A binder for the HPt domain-containing protein of a Candidatus Rokubacteria bacterium faced a mixed chemical problem. The largely helical site set aliphatic and aromatic side chains, which favor burial, beside charged and polar groups, which need water or a partner. Every structure here was computed, and every statement about binding rests on calculation rather than experiment.

Target sequence: MAEQDVDGECPIDLESAREYAGDDEALLCELFAVFLREARGHVTALRDAFRAGRAGDVMDLAHTLKGSLRLLGAPATALLAEQLEIGGRSSQLEGLGPVVEQFDREMARLFQWVETRLTTPAPGKTIAPETA

Starting 66-residue minibinder: MREEERRRREERRKRLKEFRKKLIEAKKNGNFVAVLLELLDELRKDEDYYKIQIEFVRVVRRVLAQ

Folding the sequences together gives this model.
């Protein structure tokens, strides 16, 4: 879990995400698109809940984002969501501002990566058995 | 022996039908990806996971197409 960024430009463990999608690349792409639609709203709502001191909402939204990030293979970002979930559960939001800022940056980076992948023509199509 | 395999197949079909309902609701609620993770983690406990996953992927695609 701690060796992200060693070679690192990709924040996602694609092998893990592909396994969840049953090695169906079309499904994986659709899950990325659904993720963008759902998670942007969740991140906005999380930020608003944090600023308003709504600890229960922070807990619930962070829990949801943690699950989504784990499915898509982003465990480092999921750990940040877990910190926010724990803080929300204990009503200890003070001092978490830097964690929220880091989470926002990592989510923005992830959204940009996913958008680029979805708009780039046909990268890597190695799961289909080629005929010879 | 065949009755046990038939029983497992019937249980799989019932479970996938229940999962489809959950995914339809999750899509409406904006929680699709998180709920999908939960359901996939539950399926991983089944000894026939690979076979079930293939069928489940088709269910997921149908829900997303709606």
């Amino acid at each position: 879990m701690a060796e992200q960024d060693v070679d690192g430009e990709c924040p996602i463990d694609l092998e893990s995400a592909r396994e969840y999608a049953g090695d169906d690349e079309a499904l994986l792409c659709e899950l990325f698109a659904v993720f963008l639609r759902e998670a942007r709203g969740h991140v906005t709502a999380l930020r608003d809940a944090f600023r308003a001191g709504r600890a229960g909402d922070v807990m619930d939204l962070a829990h949801t984002l943690k699950g989504s990030l784990r499915l898509l293979g982003a465990p480092a970002t999921a750990l940040l969501a877990e910190q926010l979930e724990i803080g929300g559960r204990s009503s200890q939001l003070e001092g978490l501002g830097p964690v929220v800022e880091q989470f926002d940056r990592e989510m923005a980076r992830l959204f940009q990566w996913v958008e680029t992948r979805l708009t780039t023509p046909a990268p890597g199509k190695t799961i289909a058995p080629e005929t010879a | 022996m065949r009755e046990e395999e038939r029983r497992r197949r019937e249980e799989r079909r019932k479970r996938l039908k229940e999962f489809r309902k959950k995914l339809i609701e999750a899509k409406k609620n904006g929680n699709f990806v998180a709920v999908l993770l939960e359901l996939l983690d539950e399926l991983r406990k089944d000894e026939d996971y690979y076979k079930i996953q293939i069928e489940f992927v088709r269910v997921v695609r149908r829900v997303l197409a709606q």

Each trial altered the incumbent, meaning the best design so far, and was compared with it.

## Trial 1: F32V and L37R

With F32V and L37R, predicted association deteriorated sharply, and no reliable pose emerged. Binder F32 had rested on target L31 and V34, and binder L37 on target Y20, G67 and L71. Shrinking one hydrophobic side chain and charging the other could each have spoiled this packing.

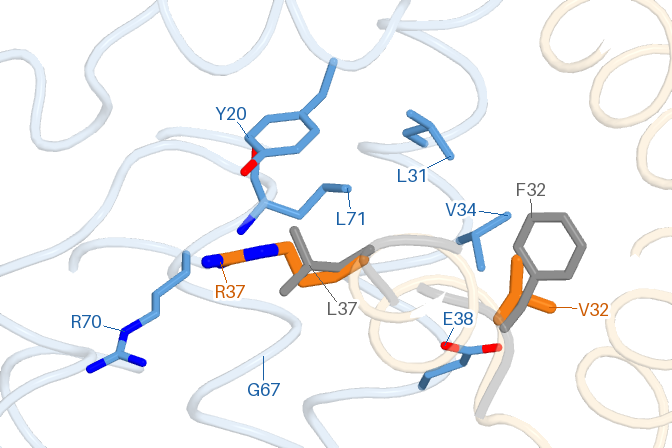
Binder L37R and F32V near target Y20, L31, V34 and L71, with old side chains gray, new ones orange and target residues blue. Here and below, any dashes link polar atoms that lie close in one sampled model; a bond that most other predictions lack is treated as absent in the text.

## Trial 2: L36V

L36V conferred greatly diminished predicted binding. In the binder's second helix, leucine had reached target L31 and L71, whereas valine, probably too short, made no lasting contact. Binder N31 also lost its backbone hydrogen bond to target E38, and binder V33 parted from target S68 and L71.

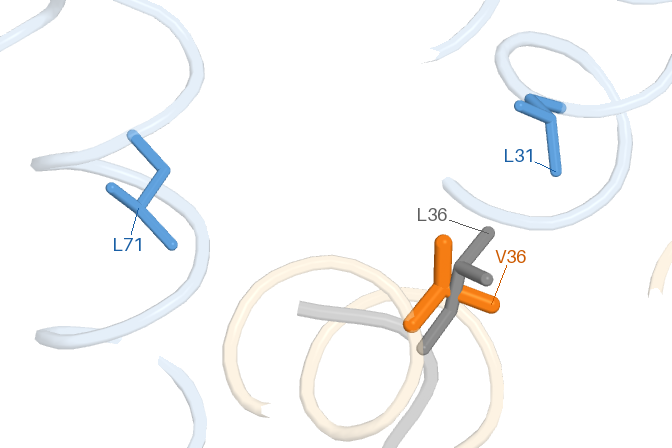
Binder L36V with target L31 and L71.

## Trial 3: L40R

When L40R was made, modelled binding fell steeply. Arginine still lay against target Y20, as leucine had, but binder G30 lost its hydrogen bond to target H42, and binder L36 left target L31. New packing by the binder's third helix did not compensate, suggesting that the long, charged side chain unsettled the fit.

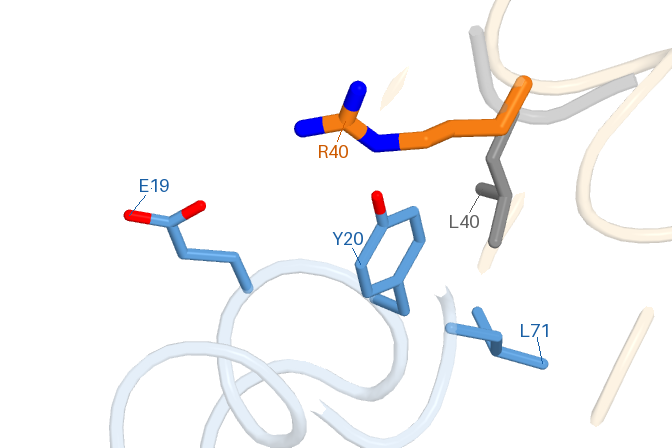
Binder L40R with target E19, Y20 and L71.

## Trial 4: D41R

The predicted outcome for D41R was a large loss. Binder D41 had only grazed target Y20, yet the variant could not be placed with confidence. That faint contact did not explain the result, although reversing the charge may have mattered.

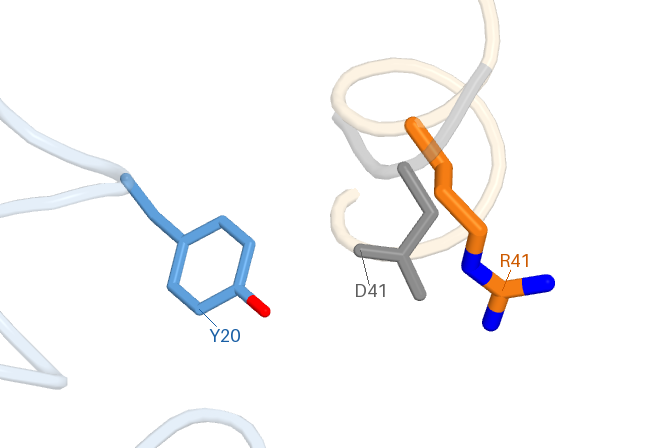
Binder D41R with target Y20.

## Trial 5: D41Y

The computed effect of D41Y was unfavorable for binding. Tyrosine reached target L71, and binder L37 gained target S68 and L72. However, binder V33 and L36 both lost L71, and V33 also lost S68. The ring apparently displaced existing packing as it made its own.

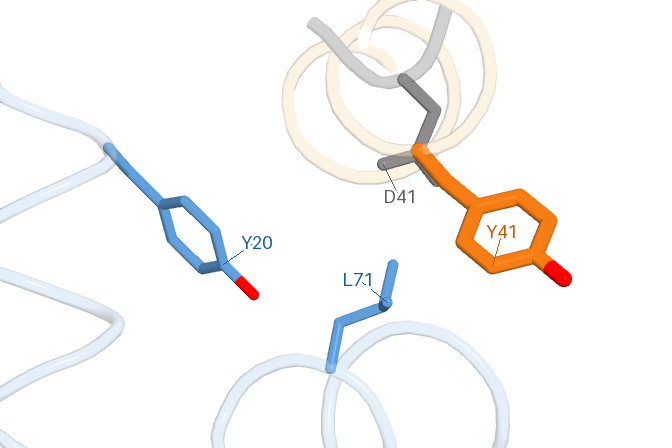
Binder D41Y with target Y20 and L71.

## Trial 6: V60A

With V60A, binding was expected to be better. Valine in the binder's third helix had packed against target L27, which alanine scarcely reached. Binder A34 gained target G67 and S68, while binder L36 lost target L71 and binder L37 lost G67. The smaller side chain may have let the helices settle differently, though this exchange of contacts gave no clear explanation. V60A entered the incumbent.

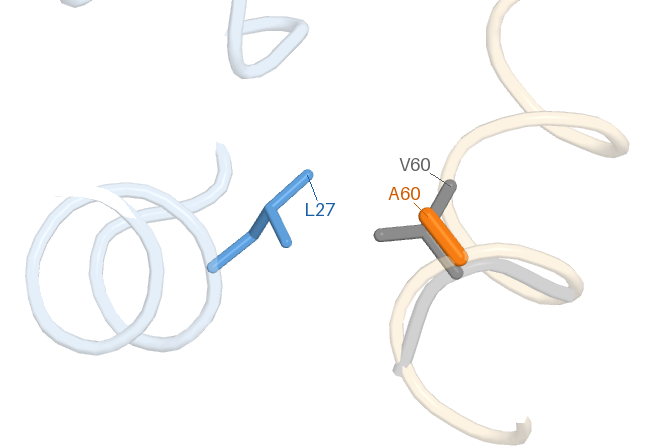
Binder V60A with target L27.

## Trial 7: R61Y

With R61Y, predicted association weakened greatly, leaving no dependable pose. Binder R61 had formed a salt bridge with target D24, in a loop, while lying against target L27. Tyrosine could offer nonpolar surface but no positive charge, a likely cause of the loss.

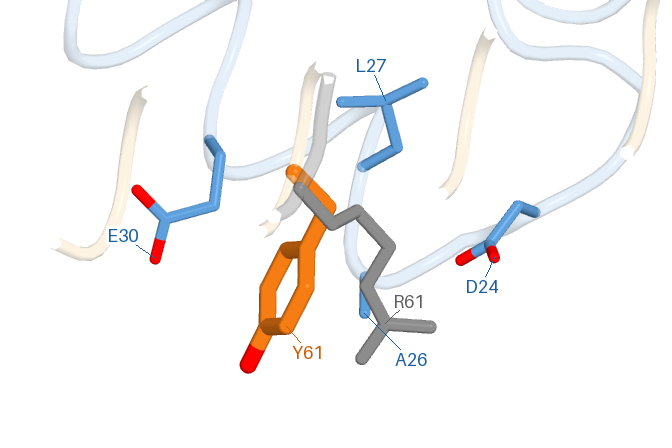
Binder R61Y laid onto the earlier design's pose, with target D24, A26, L27 and E30.

## Trial 8: L37V and A60P

Judged against the incumbent, L37V with A60P conferred far poorer predicted binding, and the arrangement of the complex became uncertain. Binder L37 had contacted target Y20, R70 and L71, while binder A60 only brushed target L27. Valine shortened the reach of one helix, and proline could have distorted the other, so either might have been responsible.

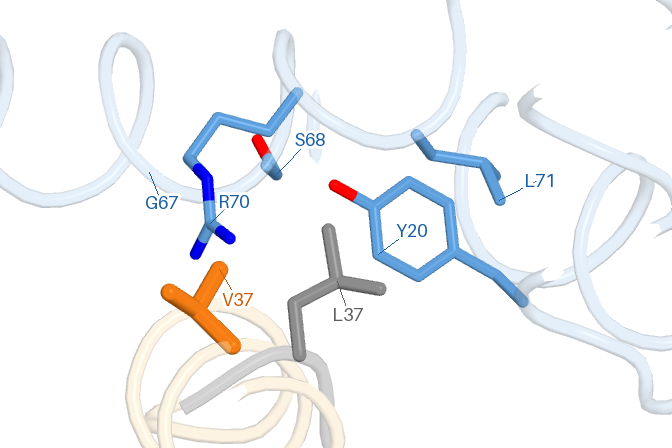
Binder L37V laid onto the earlier design's pose, with target Y20, G67, R70 and L71.

## Trial 9: G30P and E38D

When G30P and E38D were made, computed binding dropped sharply, with no trustworthy pose. The backbone of binder G30, in a loop, had hydrogen-bonded to target H42, whereas binder E38 hardly met target R70. Proline restricts the backbone and lacks an amide hydrogen, making it a plausible cause, but the shorter acid was not tested separately.

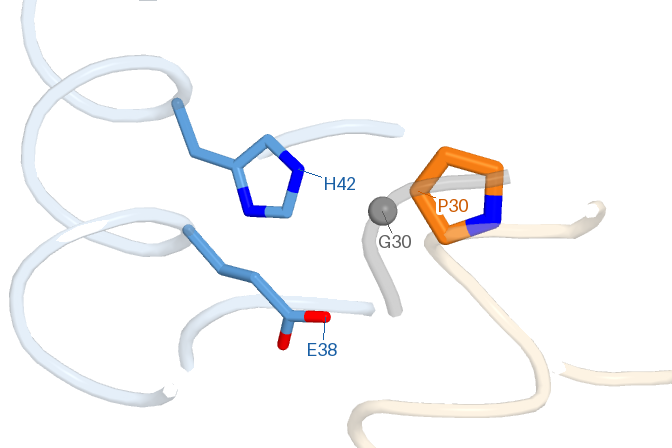
Binder G30P laid onto the earlier design's pose, with target E38 and H42.

## Trial 10: L37Y and R61K

The predicted outcome for L37Y with R61K was a gain. Tyrosine kept the leucine's contacts with target Y20, R70 and L71 and added G67, whose lack of a side chain may have left room for a ring. Lysine preserved the salt bridge to target D24 and the packing on L27.

Binder N31 gained a hydrogen bond to target H42. Binder A34 traded packing on target G67 and S68 for packing on T64 and a backbone hydrogen bond to S68, while a salt bridge between binder D41 and target R70 disappeared. Both substitutions were carried forward, their contributions unresolved.

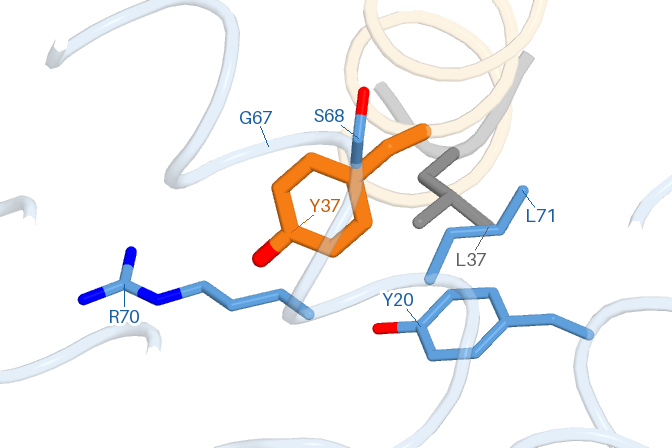
Binder L37Y with target Y20, G67, S68, R70 and L71.

## Trial 11: K61W and L64H

The modelled effect of K61W with L64H was strongly unfavorable, and no convincing pose was found. Tryptophan could not replace the salt bridge from binder K61 to target D24. Histidine also brought polarity where binder L64 had lightly touched target L27, E30, L31 and V34, so the lost charge was only one possible cause.

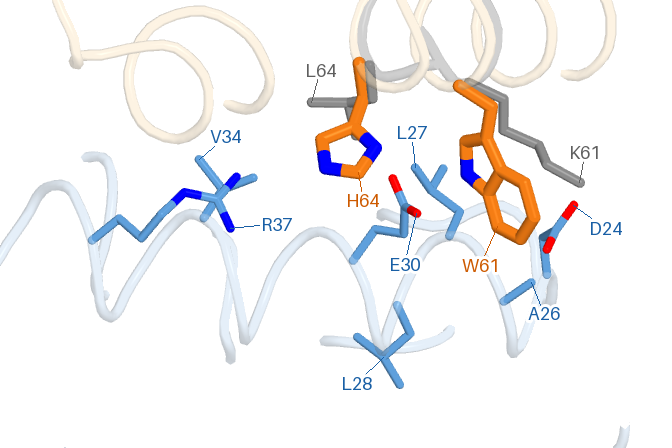
Binder K61W and L64H laid onto the earlier design's pose, with target D24, L27, E30 and V34.

## Trial 12: A26L

With A26L, binding was expected to be much poorer. Alanine in the binder's first helix had just skimmed target E38, and leucine made no persistent target contact. The contacts left the loss unexplained, though added bulk may have disturbed the binder's own fold.

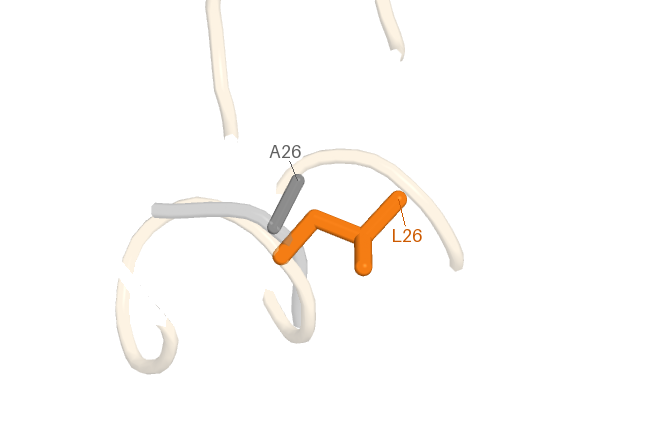
Binder A26L, with no target residue close enough to be drawn.

## Trial 13: E38L and Q53Y

With E38L and Q53Y, predicted association deteriorated severely, and the pose was unresolved. Binder E38 had by then formed a hydrogen bond to target H63, and binder Q53 held one to the backbone of target E19. Leucine's side chain cannot hydrogen-bond, and tyrosine places its polar group differently from glutamine, so both links were at risk.

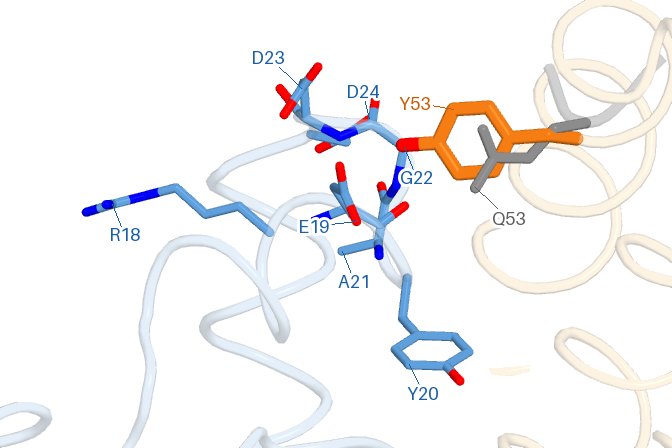
Binder Q53Y laid onto the earlier design's pose, with target E19, Y20, A21 and G22.

## Trial 14: K61Y

K61Y conferred much weaker predicted binding, again without a reliable pose. Like arginine before it, binder K61 had paired with target D24 and packed on L27. Tyrosine had now fared badly in place of either, suggesting a need for a flexible, positively charged side chain.

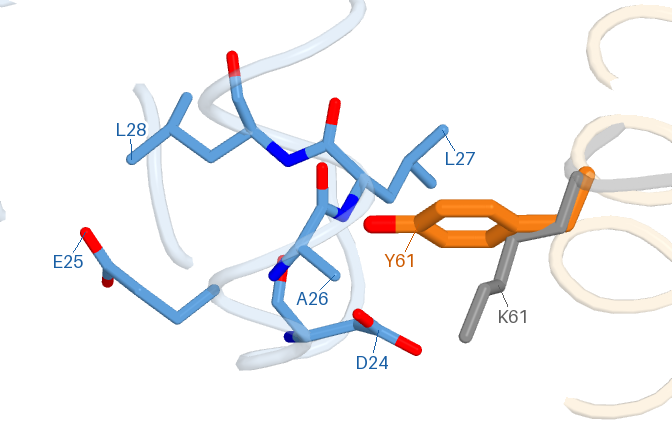
Binder K61Y laid onto the earlier design's pose, with target D24, A26 and L27.

## Trial 15: Y37F and L64Q

When Y37F and L64Q were made, modelled binding fell far, and the binder's placement became uncertain. Phenylalanine removed the hydroxyl from a ring that had packed on target Y20, G67, R70 and L71. Glutamine put an amide where binder L64 had grazed target L27, L31 and V34. The trial could not distinguish a need for the hydroxyl from a need for the leucine.

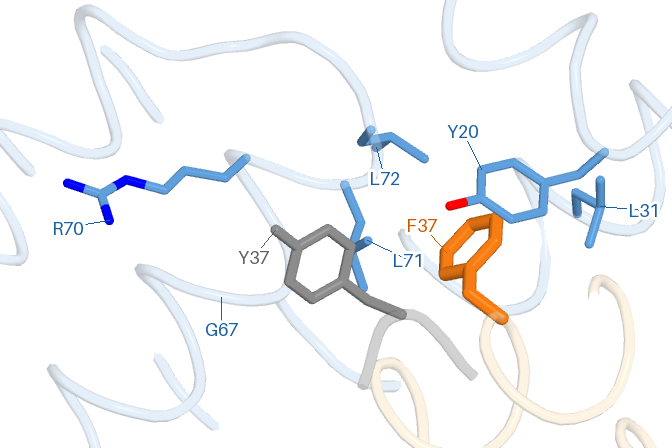
Binder Y37F with target Y20, G67, R70 and L71.

## Trial 16: D41E and V57N

The computed outcome for D41E with V57N was a gain. Glutamate, one methylene longer than aspartate, turned a marginal contact with target Y20 into a hydrogen bond. Binder V57 had packed on target A21 and L27; asparagine kept L27 and hydrogen-bonded to the backbone of target Y20 and A21.

Binder Q53 also gained a bond to that Y20 backbone, and binder L64 settled against target V34, although binder R44 lost its packing on Y20. Better pairing of polar groups probably helped, but neither substitution was isolated. Both were retained.

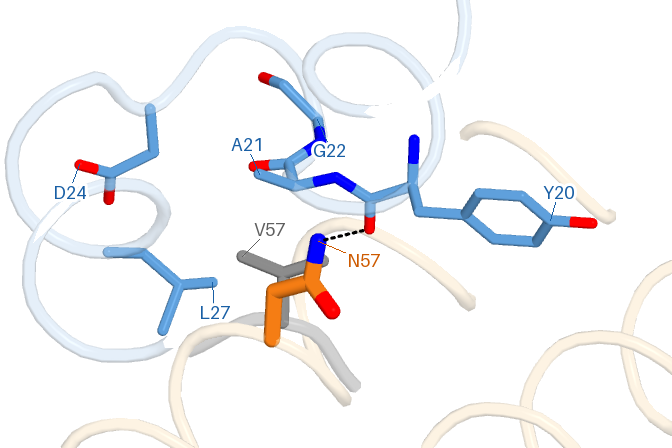
Binder V57N with target Y20, A21, G22, D24 and L27.

## What the target asked of a binder

The best design combined L37Y, D41E, V57N, V60A and R61K. It was predicted to bind far better than the starting design, with a confidently modelled interface.

Final sequence: MREEERRRREERRKRLKEFRKKLIEAKKNGNFVAVLYELLEELRKDEDYYKIQIEFNRVAKRVLAQ

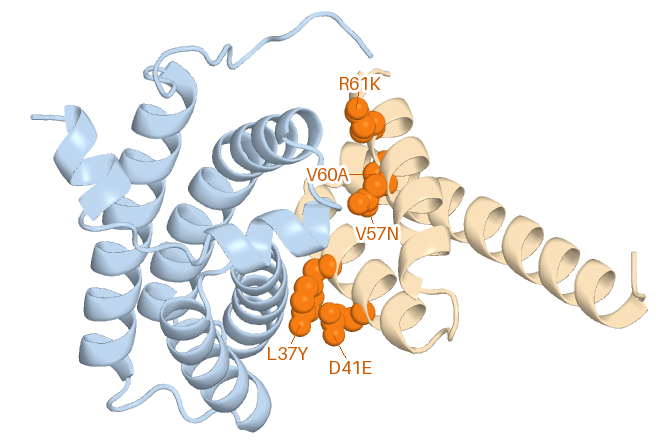
The final complex, with the target pale blue, the binder pale orange and side chains that differ from the start shown as orange spheres.

The predictions favored a hydrophobic center on the binder's second helix. Binder F32, V33, L36 and L40 covered target Y20, L31, V34, F35 and L71, and Y37 lay against target G67 and R70 as well. At one end, the backbone of binder residues 30 to 34 hydrogen-bonded to target E38, H42 and S68.

Around this center, the models favored polar side chains of suitable reach. In the binder, these were glutamate at 38 and 41 for target H63 and Y20, amides at 53 and 57 for the backbone of target E19 to A21, and arginine at 44 for target E19. Binder position 61 suited lysine or arginine opposite target D24, and position 60 did better with alanine than valine.

Single substitutions argued against shortening binder L36, enlarging A26, placing arginine at 40 or 41, or placing tyrosine at 41 or 61. The predictions also discouraged proline at binder positions 30 and 60 and polar replacements for L64, though that evidence came only from paired substitutions.